Client: The target is ubiquinol-cytochrome C reductase from Yersiniaceae: MINDGRNAPLEDVKELRQAASVVHDSILEGISAIGSLMFWAAESESYDADQAKTDMYRLGEMLQSIARIAHGATHAKENLAYRLREKKQ

The starting minibinder has 69 residues: MAKKSKKLSKATKKRLEKLKKGFTDEMINFAAALGDKSAGDSAISMINSAPPDVLEGMAKANPELTESN

The predicted pose of the binder on its target:
């Protein structure tokens, strides 16, 4: 039985959960903004078709990479929630 | 109604620059959240090259991007 950190560790975990929530929200908001840009580019009669095809390719690759990173953030968030329950078993 | 293509009013130009800045700032936050500085670069490049009708649509659909930061 190590030491008393019963209250201090809980407060630290709460701050980490809040930070993870901000990260999660920033990722989703960014994806939403990118999606909106793609929509208006597709709607535009002024947007060059060859440029739009190139941009779609680049954004598609970026979105695939981002999805892998977001899955990692989700795993970290779930691990923190699990840790909160495990602390006082 | 007046067609706005190259001859944008001063107020409109300011609003569209504010949109580009708001979008860029959001992409910086997005990249920081991902731990990858380059994660928004393609989107930033795209909006900086976008014609005015795309930017006006973006500002209409995302009013928060033109709010002060």

Where do they meet?

Consultant: Along a largely hydrophobic helical surface of the target, including Ile27, Ile34, Leu37, Trp40, Met62, Ile66 and Ile69, with charged Glu29, Asp55 and Arg58 alongside. All structures and binding changes here are computed predictions, not observations.

Client: What does N29D+F30W do to the binder?

Consultant: It scores below the start, which remains the working design. Asp29 loses a marginal contact with target Ser26. Trp30 keeps phenylalanine's partners, reaches target Met62 and hydrogen-bonds to the Ile27 backbone, but binder Ala33 loses target Val23. The larger ring may disturb nearby packing.

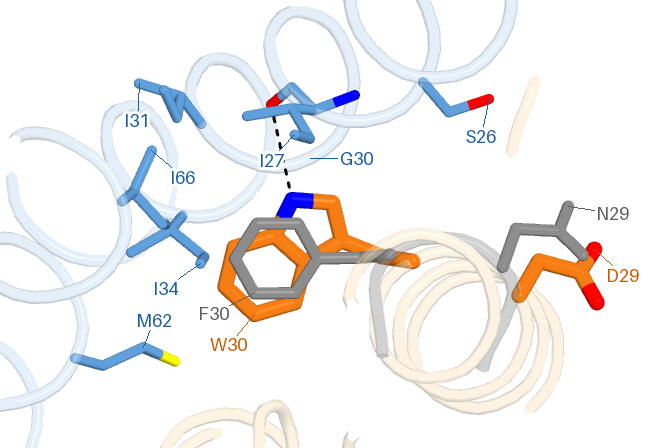
F30W and N29D, with old side chains gray, new ones orange, and target residues including Ser26, Ile27 and Met62 blue. Dashes in these pictures mark polar contacts in a single prediction; the text follows the consensus of the predictions, so the two can differ.

Client: And F30Y+P51I+A61E?

Consultant: That is predicted to bind far worse and is dropped. No reliable pose emerges, so the cause is uncertain. Tyrosine might bury a hydroxyl among the target isoleucines around position 30, while replacing Pro51 could disturb the loop against target Ser46 and Tyr47.

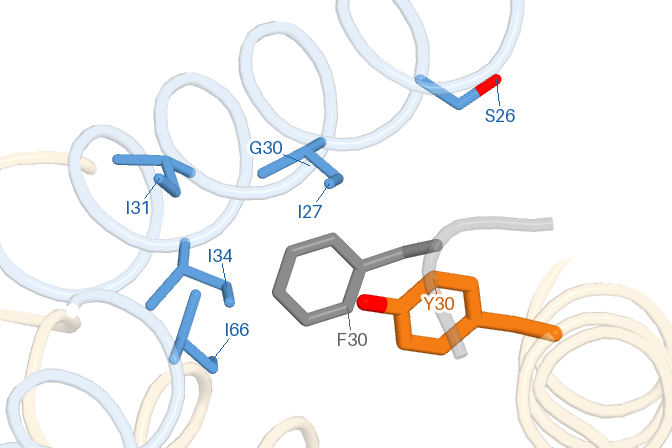
F30Y overlaid on the earlier pose, near target Ile27, Ile34 and Ile66.

Client: What about S49R+G57M?

Consultant: This step scores above the start and becomes the working design. Arg49 reaches target Gln51, where serine had no lasting partner. Met57 trades glycine's backbone hydrogen bond to target Trp40 for packing against it, plausibly suiting the broad ring. Either change could be responsible, and the gain comes despite binder Met46 losing target Leu59.

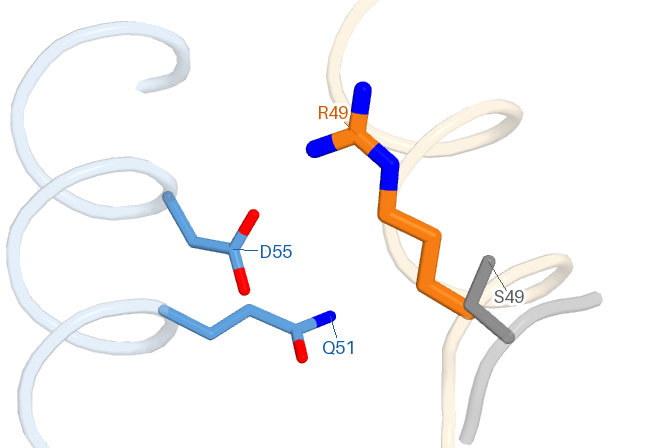
S49R beside target Gln51 and Asp55.

Client: How does L34F+R49S+M58V fare?

Consultant: It is far inferior by the score and is discarded. Position 34 exchanges target Ile27 for Ile69, Ser49 gives up target Gln51, and position 58 exchanges target Ser36 for Trp40. Valine also favors helices less than methionine, but these effects cannot be separated.

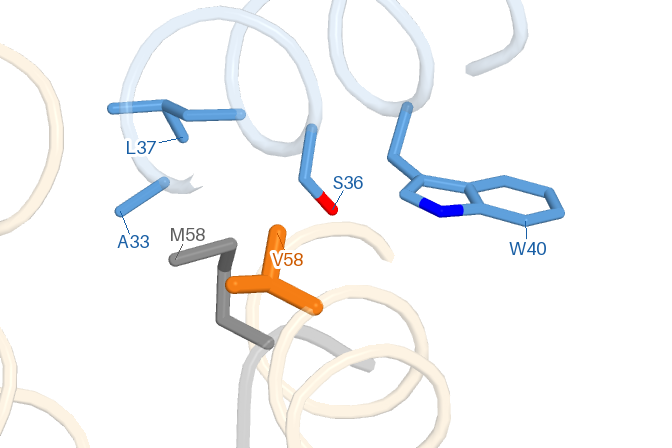
M58V near target Ser36, Leu37 and Trp40.

Client: What happens with G40W+M46K?

Consultant: The predicted effect is strongly negative, with no dependable placement, so neither stays. Met46 lies against target Leu37, Tyr47 and Asp55, where lysine might partly bury its charge. Tryptophan may also lack room where Gly40 grazes target Met62.

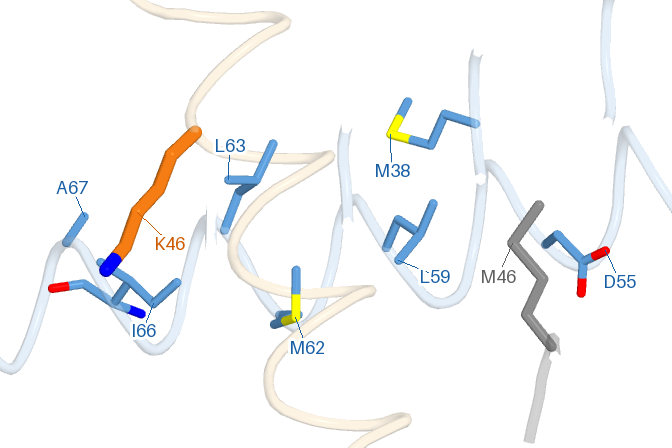
M46K overlaid on the earlier pose, near target Asp55, Leu59 and Met62.

Client: And L34R+A50L?

Consultant: It scores far below the working design and is set aside. Its geometry is uncertain, but arginine seems a poor substitute for a leucine touching target Ile27 and Ile66. Ala50 only brushes target Tyr47, and the effect of enlarging it is unclear.

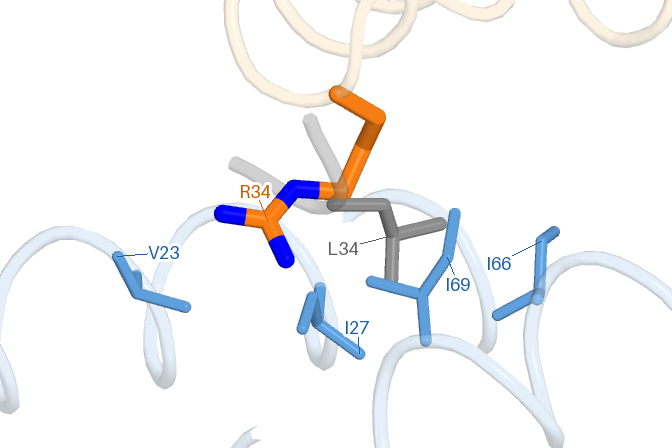
L34R among target Ile27, Ile66 and Ile69.

Client: What of A43I+V54I?

Consultant: The pair is predicted to destabilize the complex greatly and is not kept. Ala43 sits against target Ile34, and Val54 against target Trp40 and Ala41. Extra bulk may crowd either spot, though no trustworthy pose confirms this.

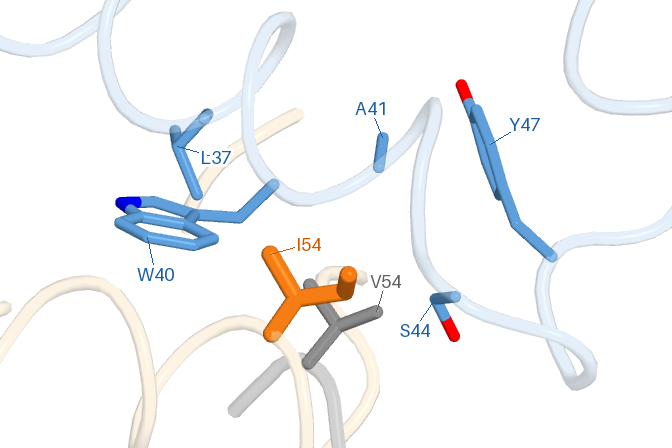
V54I beside target Trp40 and Ala41.

Client: How about L34Y+R49S?

Consultant: It is predicted to bind much worse, so the working design stands. Like phenylalanine, Tyr34 reaches target Ile69 but loses Ile27. An aromatic ring may fit poorly here, yet both variants also remove binder Arg49 and its contact with target Gln51.

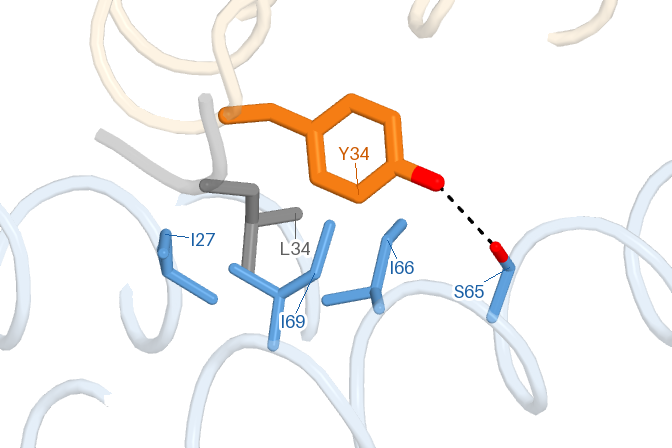
L34Y near target Ile27, Ile66 and Ile69.

Client: What does E26R+F30L+G40A give?

Consultant: It is superior by the score, and all three carry forward. Arg26 replaces a negative charge beside target Glu29, probably relieving repulsion. Leu30 keeps target Ile27 and Gly30 but loses Ile34 and Ile66, while position 40 still just skims target Met62. Binder Phe23, Ala43 and Met46 gain target Ile34, Met62 and Leu59, respectively. Perhaps the helices settle closer, but no single change can be credited.

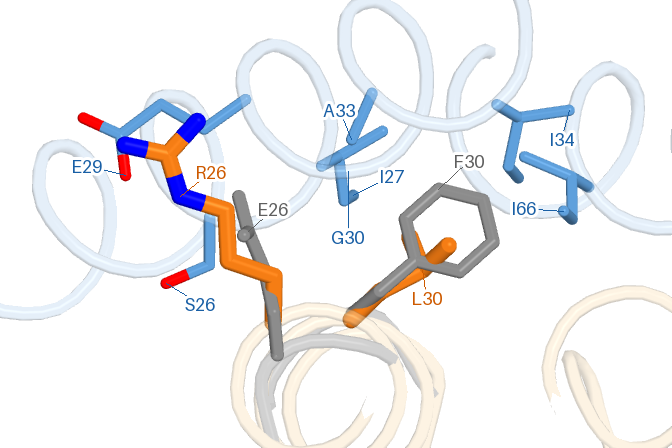
F30L and E26R with target Ile27, Glu29 and Gly30.

Client: And D36L+T66S?

Consultant: The predicted effect is positive, making this the working design. Asp36 had no stable partner, whereas Leu36 reaches from its loop to target Ser65, Ile66 and Ile69. Binder position 66 makes no steady contact either way, so covering those isoleucines is the likelier explanation, though it is not isolated. Other contacts rearrange: binder Ala39 gains target Met62, for example, while binder Ala33 loses target Ile27.

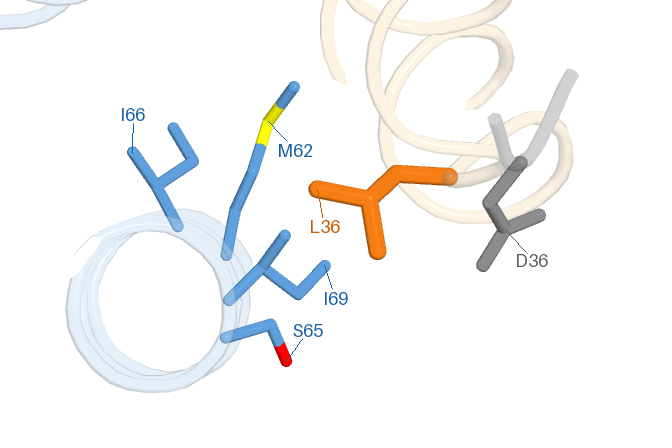
D36L beside target Ser65, Ile66 and Ile69.

Client: What comes of L30N+N62K?

Consultant: It scores far below the working design and is dropped, with no credible pose. Leu30 touches target Gly30 and Ile66, a surface offering asparagine little compensation for shedding water. Asn62 has only a glancing contact with target Ser36, but lysine could contribute too.

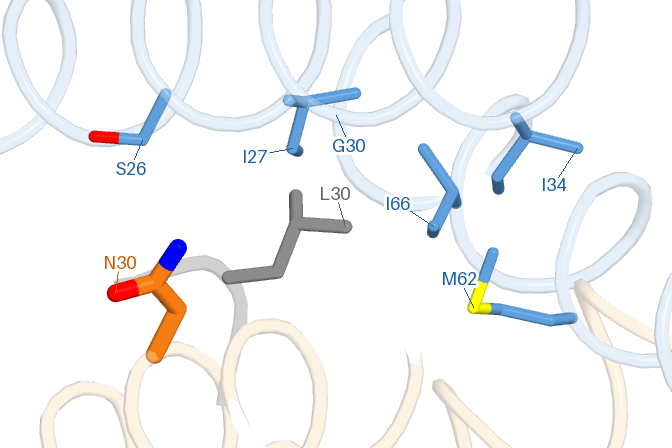
L30N near target Gly30 and Ile66.

Client: How does L36N+M46W+M57G compare?

Consultant: By the score it is far inferior, so none is retained. Trp46 loses target Arg58 but adds Met38 and hydrogen bonds to Tyr47 and Asp55. Meanwhile Asn36 abandons leucine's patch, and Gly57 swaps packing against target Trp40 for a backbone hydrogen bond. The lost hydrophobic cover may outweigh the new bonds.

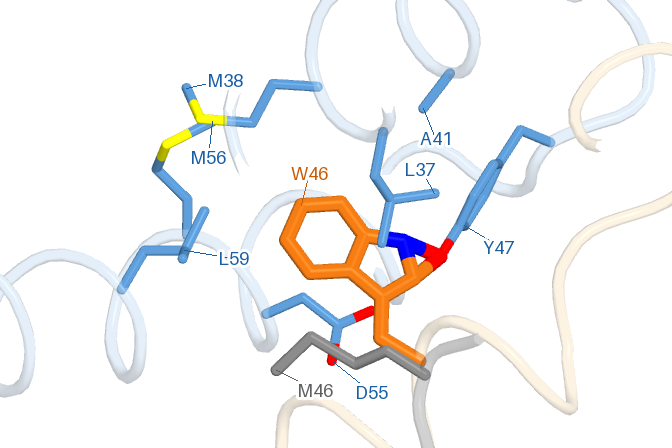
M46W among target Leu37, Met38, Tyr47 and Asp55.

Client: And L30S+M46K+D53Y?

Consultant: Predicted binding is much worse, and the step is discarded. The pose is unresolved, but the changes remove two hydrophobic interface side chains and the aspartate that hydrogen-bonds to target Ser44. Any of these could matter.

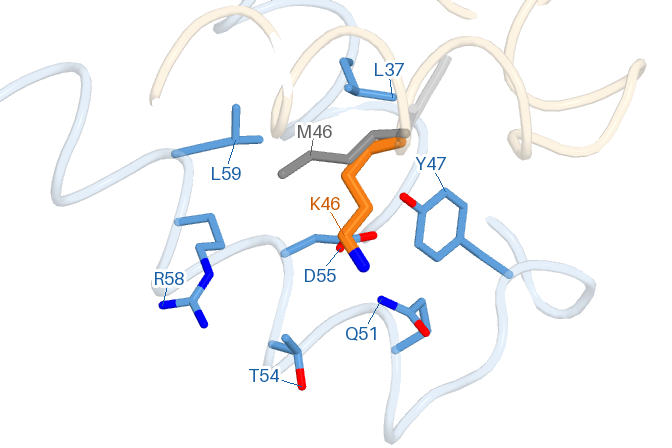
M46K overlaid on the earlier pose, near target Leu37, Asp55 and Arg58.

Client: What about L34V+A43K?

Consultant: It is predicted to destabilize the complex severely, and neither is kept. Without a reliable structure I can only infer that valine is too short to span target Ile27, Ile66 and Ile69 as leucine does, or that Lys43 brings charge too near target Leu59 and Met62.

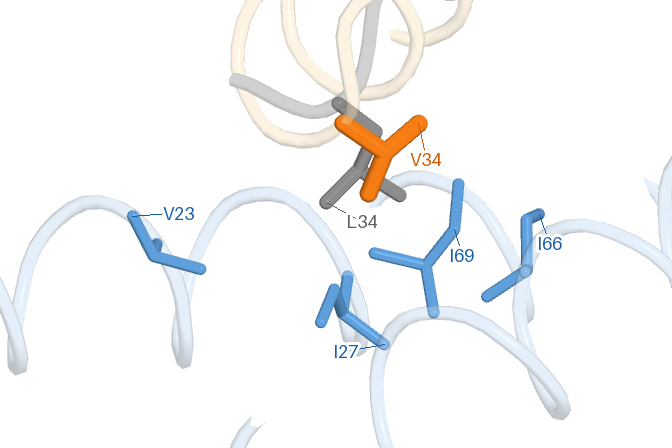
L34V overlaid on the earlier pose, near target Ile27, Ile66 and Ile69.

Client: And N29T+L34H?

Consultant: The predicted effect is strongly negative, leaving the working design unchanged. Placement is uncertain. Asn29 scarcely meets target Ser26, so suspicion falls more on polar histidine replacing leucine among the target's isoleucines.

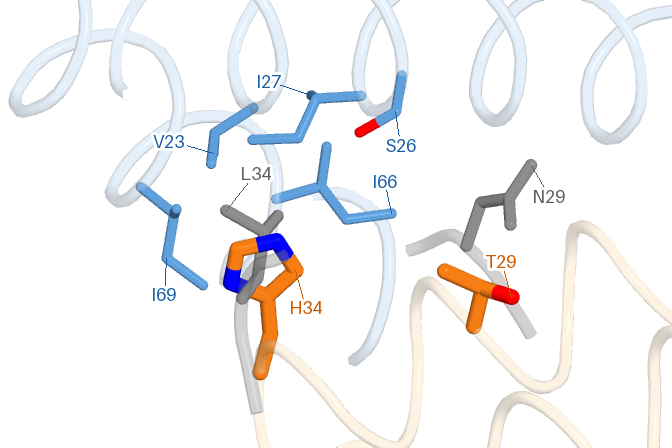
L34H and N29T with target Ser26, Ile27 and Ile66.

Client: How does L30F+L65F do?

Consultant: It scores far below the working design and is set aside, lacking a convincing pose. Phenylalanine was accommodated at position 30 earlier, so either its surroundings now favor leucine or Phe65 fits badly where Leu65 meets target Ala33. The contacts do not settle it.

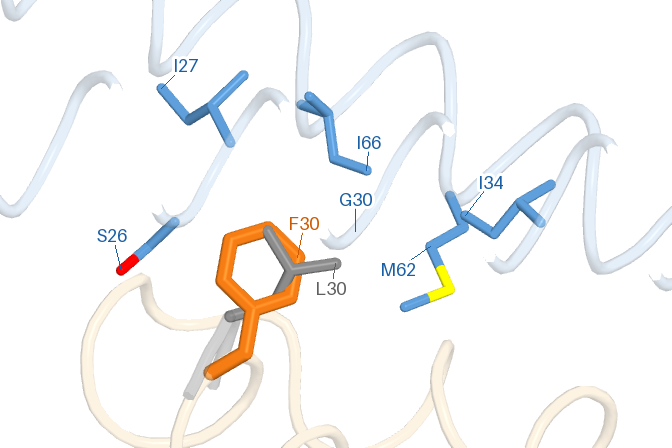
L30F near target Gly30, Ile34 and Ile66.

Client: What does L36D+M57I do?

Consultant: It is predicted to bind far worse and is not adopted. Asp36 loses target Ser65, Ile66 and Ile69, while Ile57 loses target Trp40. The binder shifts, gaining contacts with target Arg58 but shedding hydrophobic ones elsewhere, which suggests that Leu36, Met57 or both help anchor it.

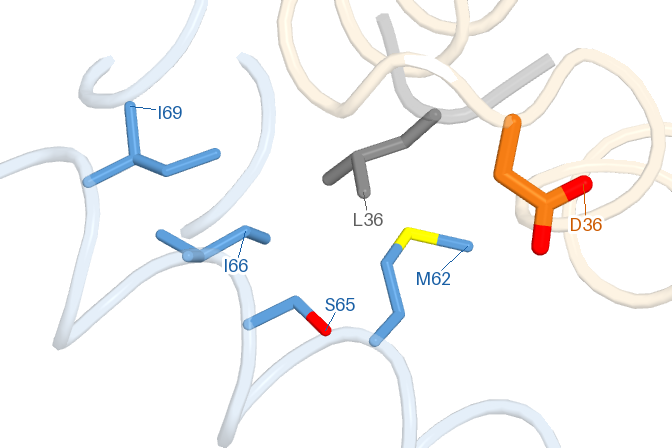
L36D beside target Ser65, Ile66 and Ile69.

Client: Which design is best overall?

Consultant: The one carrying E26R+F30L+D36L+G40A+S49R+G57M+T66S. It scores far above the start, with a confidently predicted interface.

Its sequence is: MAKKSKKLSKATKKRLEKLKKGFTDRMINLAAALGLKSAADSAISMINRAPPDVLEMMAKANPELSESN

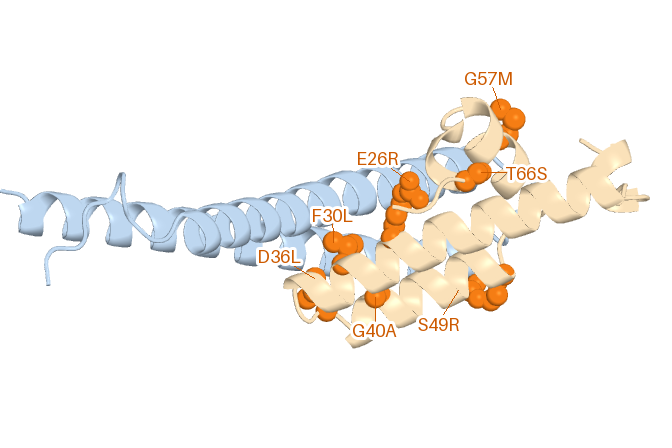
The final complex, with the target pale blue, the binder pale orange and side chains that differ from the start as orange spheres.

Client: So what does this target want from a binder?

Consultant: The predictions favor closely fitted hydrophobic side chains. Binder leucines at 30, 34 and 36 cover the target's Ile27, Ile66 and Ile69 patch. Binder Phe23, Met27 and Met46 cover the region around target Ile34, Leu37 and Leu59, while binder Val54, Met57 and Met58 gather around target Trp40. Among polar contacts, the favored design has Arg26 forming a salt bridge with target Glu29, and Asp53 hydrogen-bonding to target Ser44.

The predictions disfavor variants with polar or charged residues at binder positions 30, 34, 36 and 46, aromatic rings at 30 or 34, or added bulk at 40, 43 and 54. Since the changes come in groups, each single-position preference remains an inference.